Side-chain recognition between a minibinder and cobalt-precorrin 5A hydrolase

Target, cobalt-precorrin 5A hydrolase from Acidobacteriaceae (possibly a single domain): MSRSVSIGIGCSSRTTAGDVLDLIRTCGVELAPDIVLATLDRHSTIAQAVSEELGLSLKLFPANILAEVSGVITHSSLAAEKVGTSSVAEASALAALGPDAKLTMPRRTGHLCTCAVAVLQ

Starting minibinder, 73 residues: SNYPYTVVVEREPAKSPNTRNGRLYDKNGNELAVLTVEVPAGATDDQLMDAGLDAVQRKHSYVDYDELEAKVV

Folding the sequences together gives this model.
């Protein structure tokens, strides 16, 4: 029975592909060609560079899709904020695998970037 | 801007050459927080912006990197 794994990433406006690579390599994720890299569509340039370097497939999501993802653990929320903001790393990792996916590694922070890992059994 | 939050970092040193005053704003211009931003000696504008982003994430973790831009003044 196959198991699907995704790596979701979040980026600042100043993140480099090297920053993301460094973070992924420190997360203890065993890389394999069937792993999917996922993120917000705005991050496509960094994401393409990272996916090519690691030999992973890539999925990009618009913000409105990520906002609907359930199972996100890390939220930006203030009582005064009208809309809570979900972790892009967690939301994209879950979205890449579908509604039954679950986080195995919640949002982790590197240099100006984040990652998360999800699985679907 | 595509970002709901902005951190503005002052180019002028605060109490030491390794600190700057920073201010966090929402997209309507409301000041949400004042920060001390730790920077390397002789920090460039790029380093000031990176430090501002990091300081907000560490001190106000409800604001994620994807939601935040930096400026220097």

The site consists largely of target loops. The binder's first helix lies against target R14 and L112. A following binder loop sets Y62 beside target S76 and L78, D64 opposite R107, Y65 against S12, T109 and L112 to T114, and D66 near C11 and H43.

All structures and binding effects here are model predictions, not experimental findings. Substitutions are always in the binder, and each variant is built on and compared with the reference, the best design so far.

1. With Y62F and Y65Q, the variant ranks far lower, and no reliable pose emerges. Y62 had met target S76 and L78, and Y65 the surface around target L112. Phenylalanine keeps a ring whereas glutamine gives one up, so position 65 is the likelier cause.

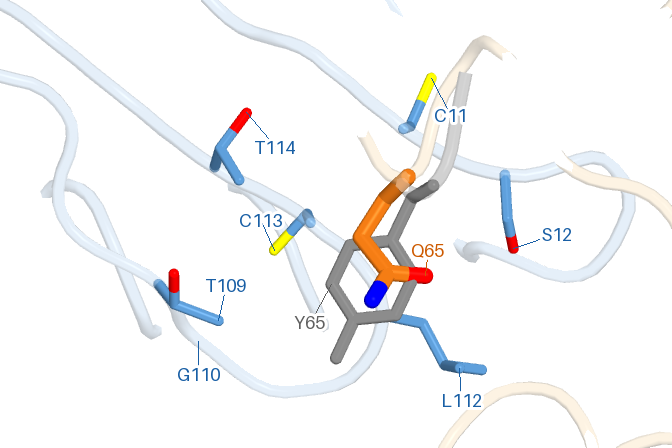
Y65Q beside target S12, T109 and L112 to T114, with the old side chain gray, the new one orange and target residues blue. The close-ups each come from a single predicted structure, whose polar contacts are dashed; the description keeps to bonds found in a majority of the models.

2. M49N with L53V is expected to give a much weaker binder. Both original side chains rest against target R14, and L53 also reaches L112. The shorter replacements may not span the gap, though the complex is too uncertain to tell.

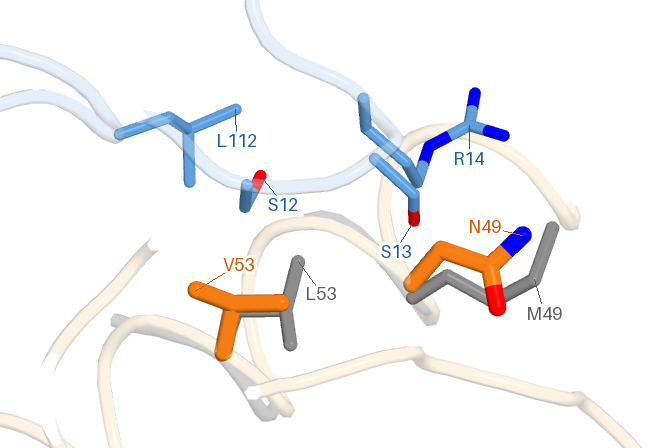
L53V and M49N near target R14 and L112.

3. The pair L53F and D64P ranks far lower. Proline forfeits the salt bridge to target R107 and constrains the loop, while phenylalanine may crowd target R14 and L112. Without a dependable pose, either could be responsible.

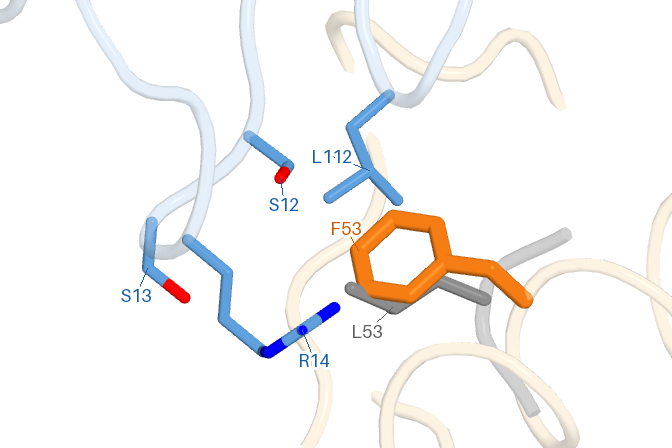
L53F beside target R14 and L112.

4. Combining Q57A, Y65I and E67K is expected to weaken binding greatly, and the binder's placement becomes uncertain. Q57 had only grazed the target. The more probable costs are the ring at 65 and the glutamate that hydrogen-bonded to target T85.

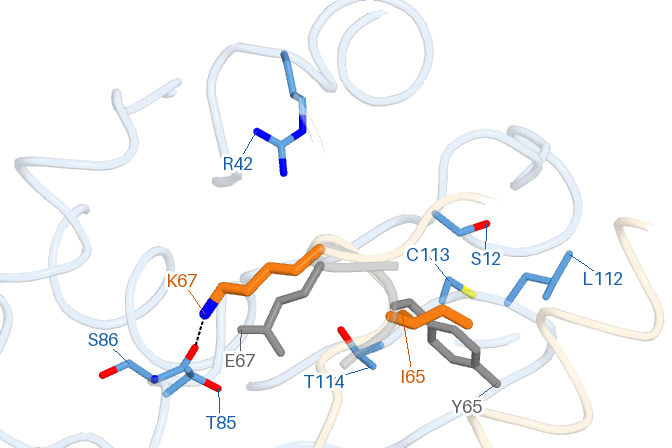
Y65I and E67K with target T85, L112 and C113.

5. A variant carrying Y5Q, D50P and D66P ranks far lower, with no trustworthy pose. Y5 had no steady target contact, but D50 paired with target R14, and D66 hydrogen-bonded to target C11, R42 and H43. Proline removes both carboxylates and may also disturb the helix at 50.

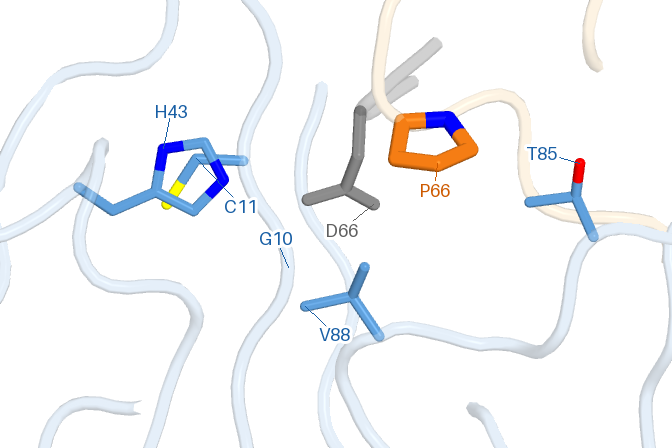
D66P laid onto the earlier design's pose, near target C11, H43 and V88.

6. D50E, Q57Y and D66N together are expected to make a far weaker binder, whose position is unresolved. Glutamate lengthens a partner of target R14, tyrosine adds bulk near target T109, and asparagine neutralizes the group facing target C11 and H43. Their effects cannot be separated.

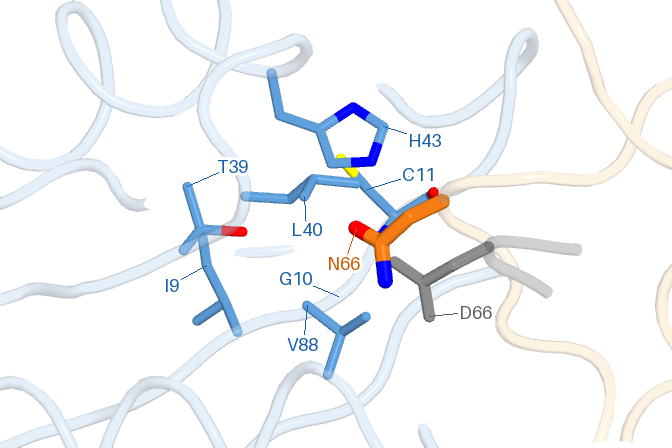
D66N among target G10, C11, H43 and V88.

7. With Q57H and Y65F, the variant ranks higher and becomes the reference. H57 lies against target T109 and hydrogen-bonds to it, where glutamine had made only glancing contact. F65 keeps the tyrosine's neighbours, suggesting that the hydroxyl is dispensable. Elsewhere, binder D64 gains a hydrogen bond to the target V88 backbone, while binder Y3 eases away from target R42.

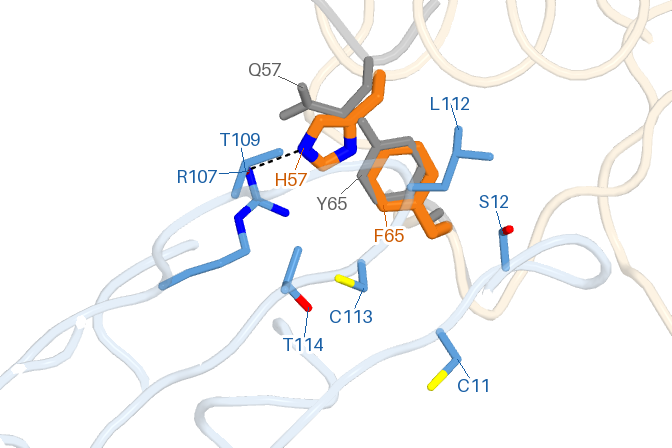
Y65F and Q57H with target R107, T109 and L112 to T114.

8. Y3M, A41E and M49L are expected to give a much stronger binder, and all are carried forward. The contacts do not explain the gain. M3 only brushes target R42, E41 has no steady partner, and L49 meets target R14 as methionine did. Binder D46 and D50 even lose some packing against that arginine.

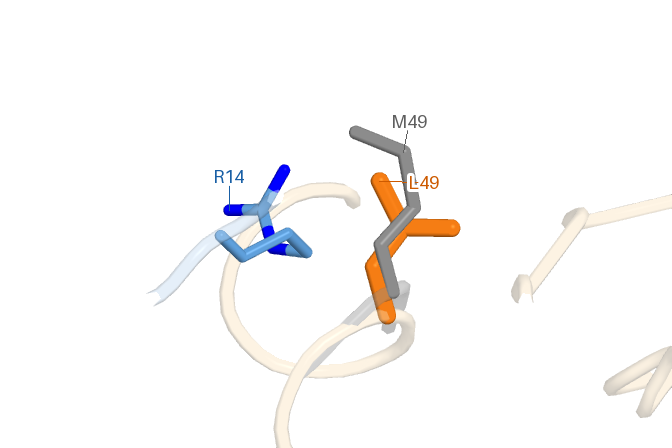
M49L beside target R14.

9. L49Q with Y62N ranks far lower. Q49 adds a hydrogen bond to target R14, and N62 bonds to target S76 and S77 but loses tyrosine's contact with L78. The new polar bonds, which must compete with water, may not repay the lost nonpolar surface.

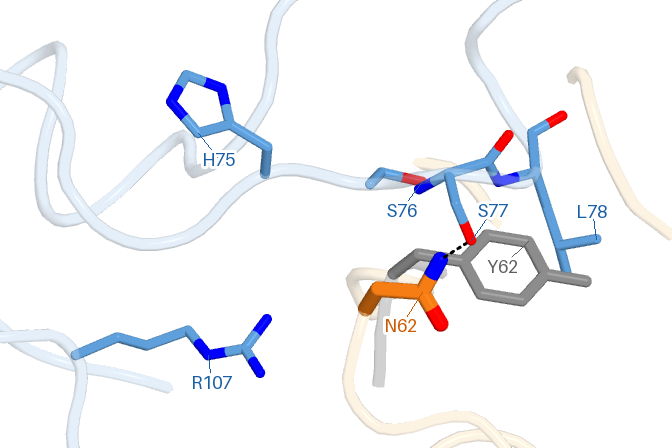
Y62N near target S76, S77 and L78.

10. On introducing M3F and D46R, the design is expected to be a far weaker binder. Position 3 still only skims target R42. At 46, a salt bridge and backbone hydrogen bond to target R14 give way to two positive charges side by side, making repulsion the likely cause.

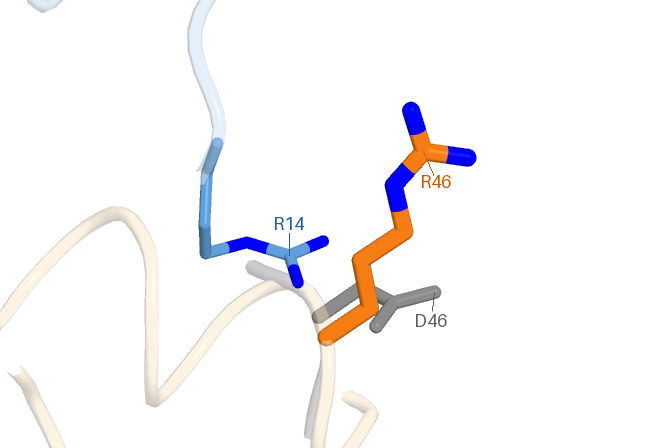
D46R beside target R14.

11. The combination D54S, D64V and F65L ranks far lower and cannot be placed reliably. D54 had scarcely reached target L112. The other changes remove the carboxylate that served target R107 and the V88 backbone, along with the neighbouring ring, and either loss could matter.

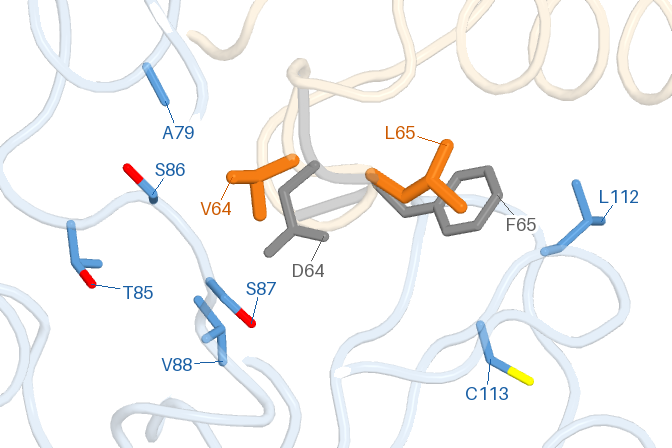
F65L and D64V with target S86, V88, L112 and C113.

12. F65L, D66L and E67R are expected to yield a much weaker binder, with no settled pose. Besides the loss of the ring, L66 cannot reproduce aspartate's side-chain hydrogen bonds to target C11 and H43. Arginine also brings a positive charge to a position bordering target R42.

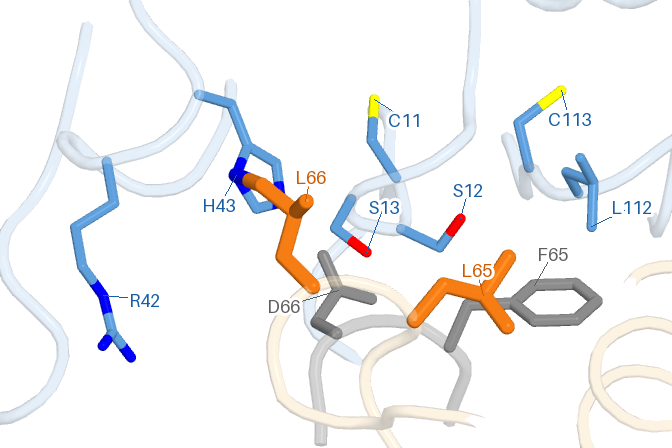
D66L and F65L near target C11, R42, H43 and L112.

13. The variant with L49K and H57F ranks far lower. K49 still touches target R14 but places a like charge beside it. F57 extends to target T114 yet cannot keep the hydrogen bond to T109, and binder F65 also loses touch with that threonine. Both substitutions plausibly contribute.

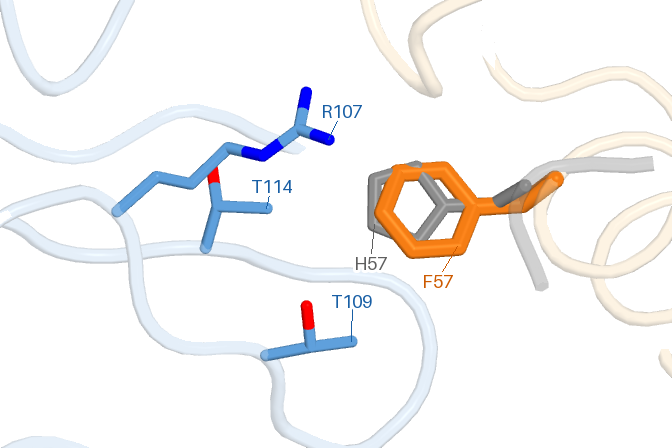
H57F beside target R107, T109 and T114.

14. M3Q with F65K is expected to be a far weaker binder, and its pose is indeterminate. M3 is peripheral, so suspicion falls on exchanging the ring against target L112 and C113 for a flexible, charged chain.

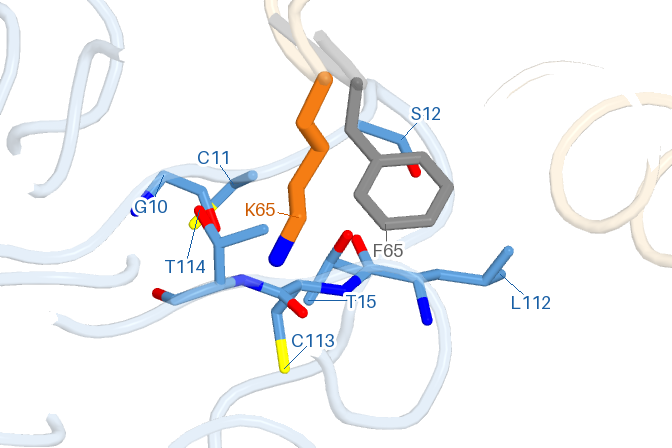
F65K laid onto the earlier design's pose, near target S12, L112 and C113.

15. L53M together with H57Q ranks lower. M53 keeps target R14 but trades L112 for S12. Q57 retains the hydrogen bond to target T109, so that bond is not unique to histidine. The lost leucine-to-leucine contact is a plausible cause, although it is not tested alone.

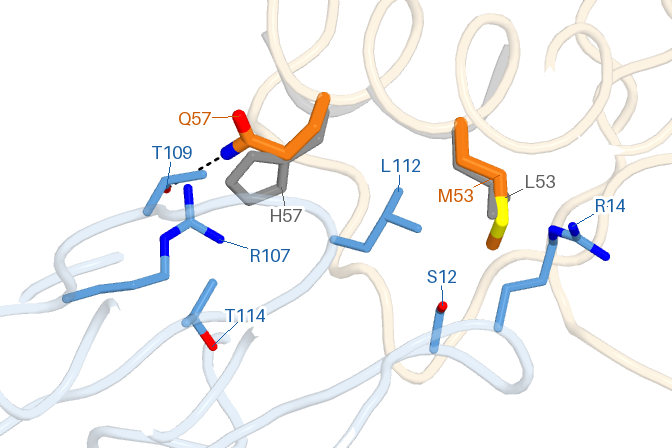
L53M and H57Q with target S12, R14, T109 and L112.

16. D54M and E67D are expected to give a stronger binder, which becomes the reference. Methionine settles against target H111 and L112, where aspartate made only slight contact, while position 67 stays marginal. A longer, nonpolar side chain probably helps by covering this edge of the site.

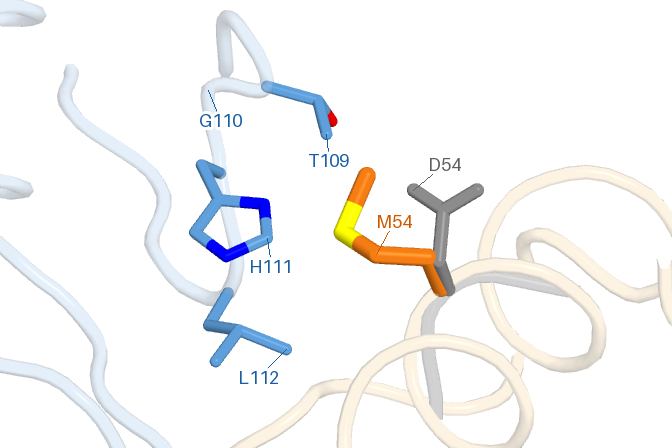
D54M beside target H111 and L112.

17. With F65L and D67L, the design ranks far lower. L65 keeps target L112 and C113 but loses S12, T109 and T114, suggesting that leucine cannot cover the same area as a flat ring. L67 picks up target V83 and binder Y5 meets target L78, while binder D66 loses target L40.

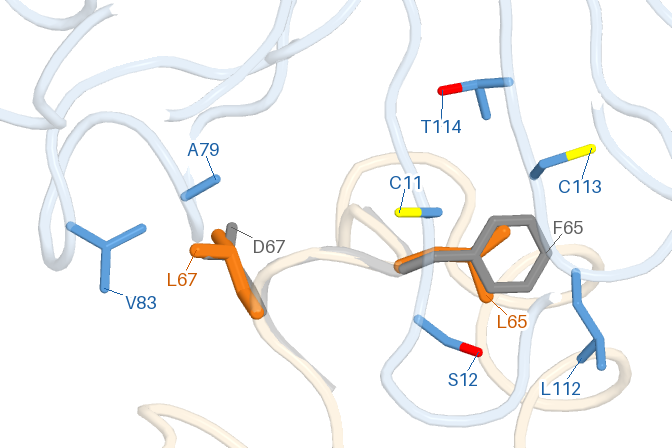
F65L and D67L with target S12, V83 and L112 to T114.

18. D66H paired with D67H is expected to make a much weaker binder. H66 preserves the main-chain hydrogen bonds to target C11 and R42 but loses the side-chain bonds to the C11 backbone and H43. This loss probably outweighs the new hydrogen bond from H67 to the target V83 backbone.

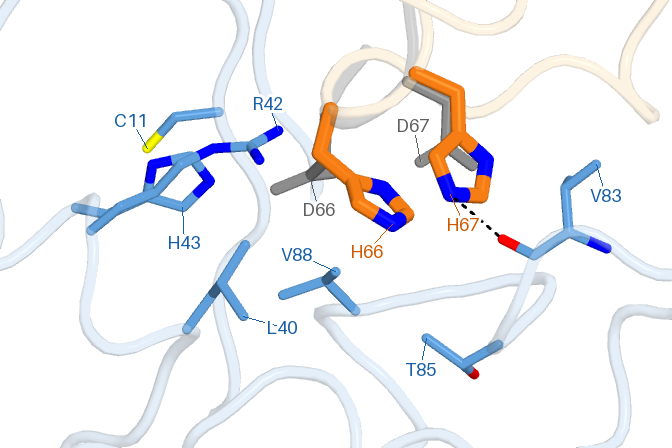
D66H and D67H near target C11, R42, H43 and V83.

19. The variant bearing D46E and M54E ranks lower. E46 keeps the salt bridge to target R14 but loses the backbone hydrogen bond. E54 makes only slight contact with target H111 and L112, much like the earlier aspartate, which is consistent with a preference for nonpolar contact there.

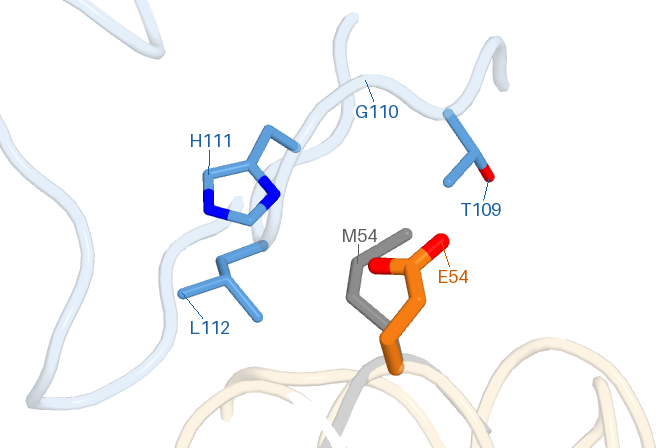
M54E beside target H111 and L112.

The best design overall is variant 16, which carries Y3M, A41E, M49L, D54M, Q57H, Y65F and E67D. It ranks far higher than the start, and its interface is predicted with confidence.

Final sequence: SNMPYTVVVEREPAKSPNTRNGRLYDKNGNELAVLTVEVPEGATDDQLLDAGLMAVHRKHSYVDFDDLEAKVV

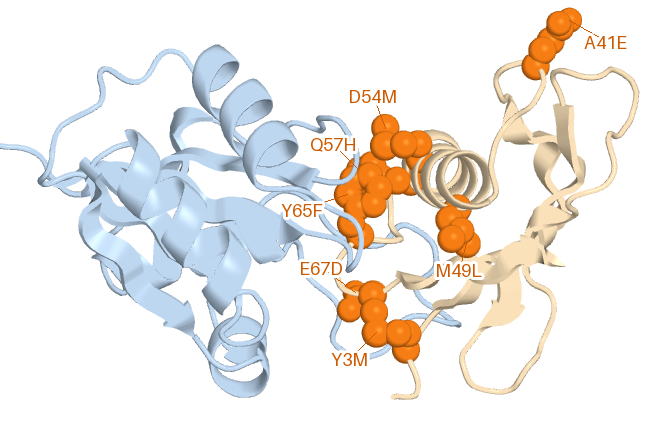
The final complex, with the target pale blue, the binder pale orange and side chains that differ from the start as orange spheres.

Every variant combines substitutions, so preferences at single positions are inferences. In the binder loop, the predictions favor an aromatic ring at 65 against target S12, T109 and L112 to T114. Flanking it, they favor aspartate at 64 for target R107 and the V88 backbone, and aspartate at 66 for the target C11 backbone and H43. Tyrosine at 62 covers target S76 and L78.

Along the helix, they favor aspartates at 46 and 50 to pair with target R14, and leucines at 49 and 53 to lie against it. L53 and a methionine at 54 cover target L112, and histidine at 57 offers target T109 both packing and a hydrogen bond.

The predictions argue against positive charges beside target R14, prolines in place of the interface aspartates, nonaromatic residues at 65, any tested replacement of D66, and exchanging nonpolar contacts for polar ones merely to add hydrogen bonds.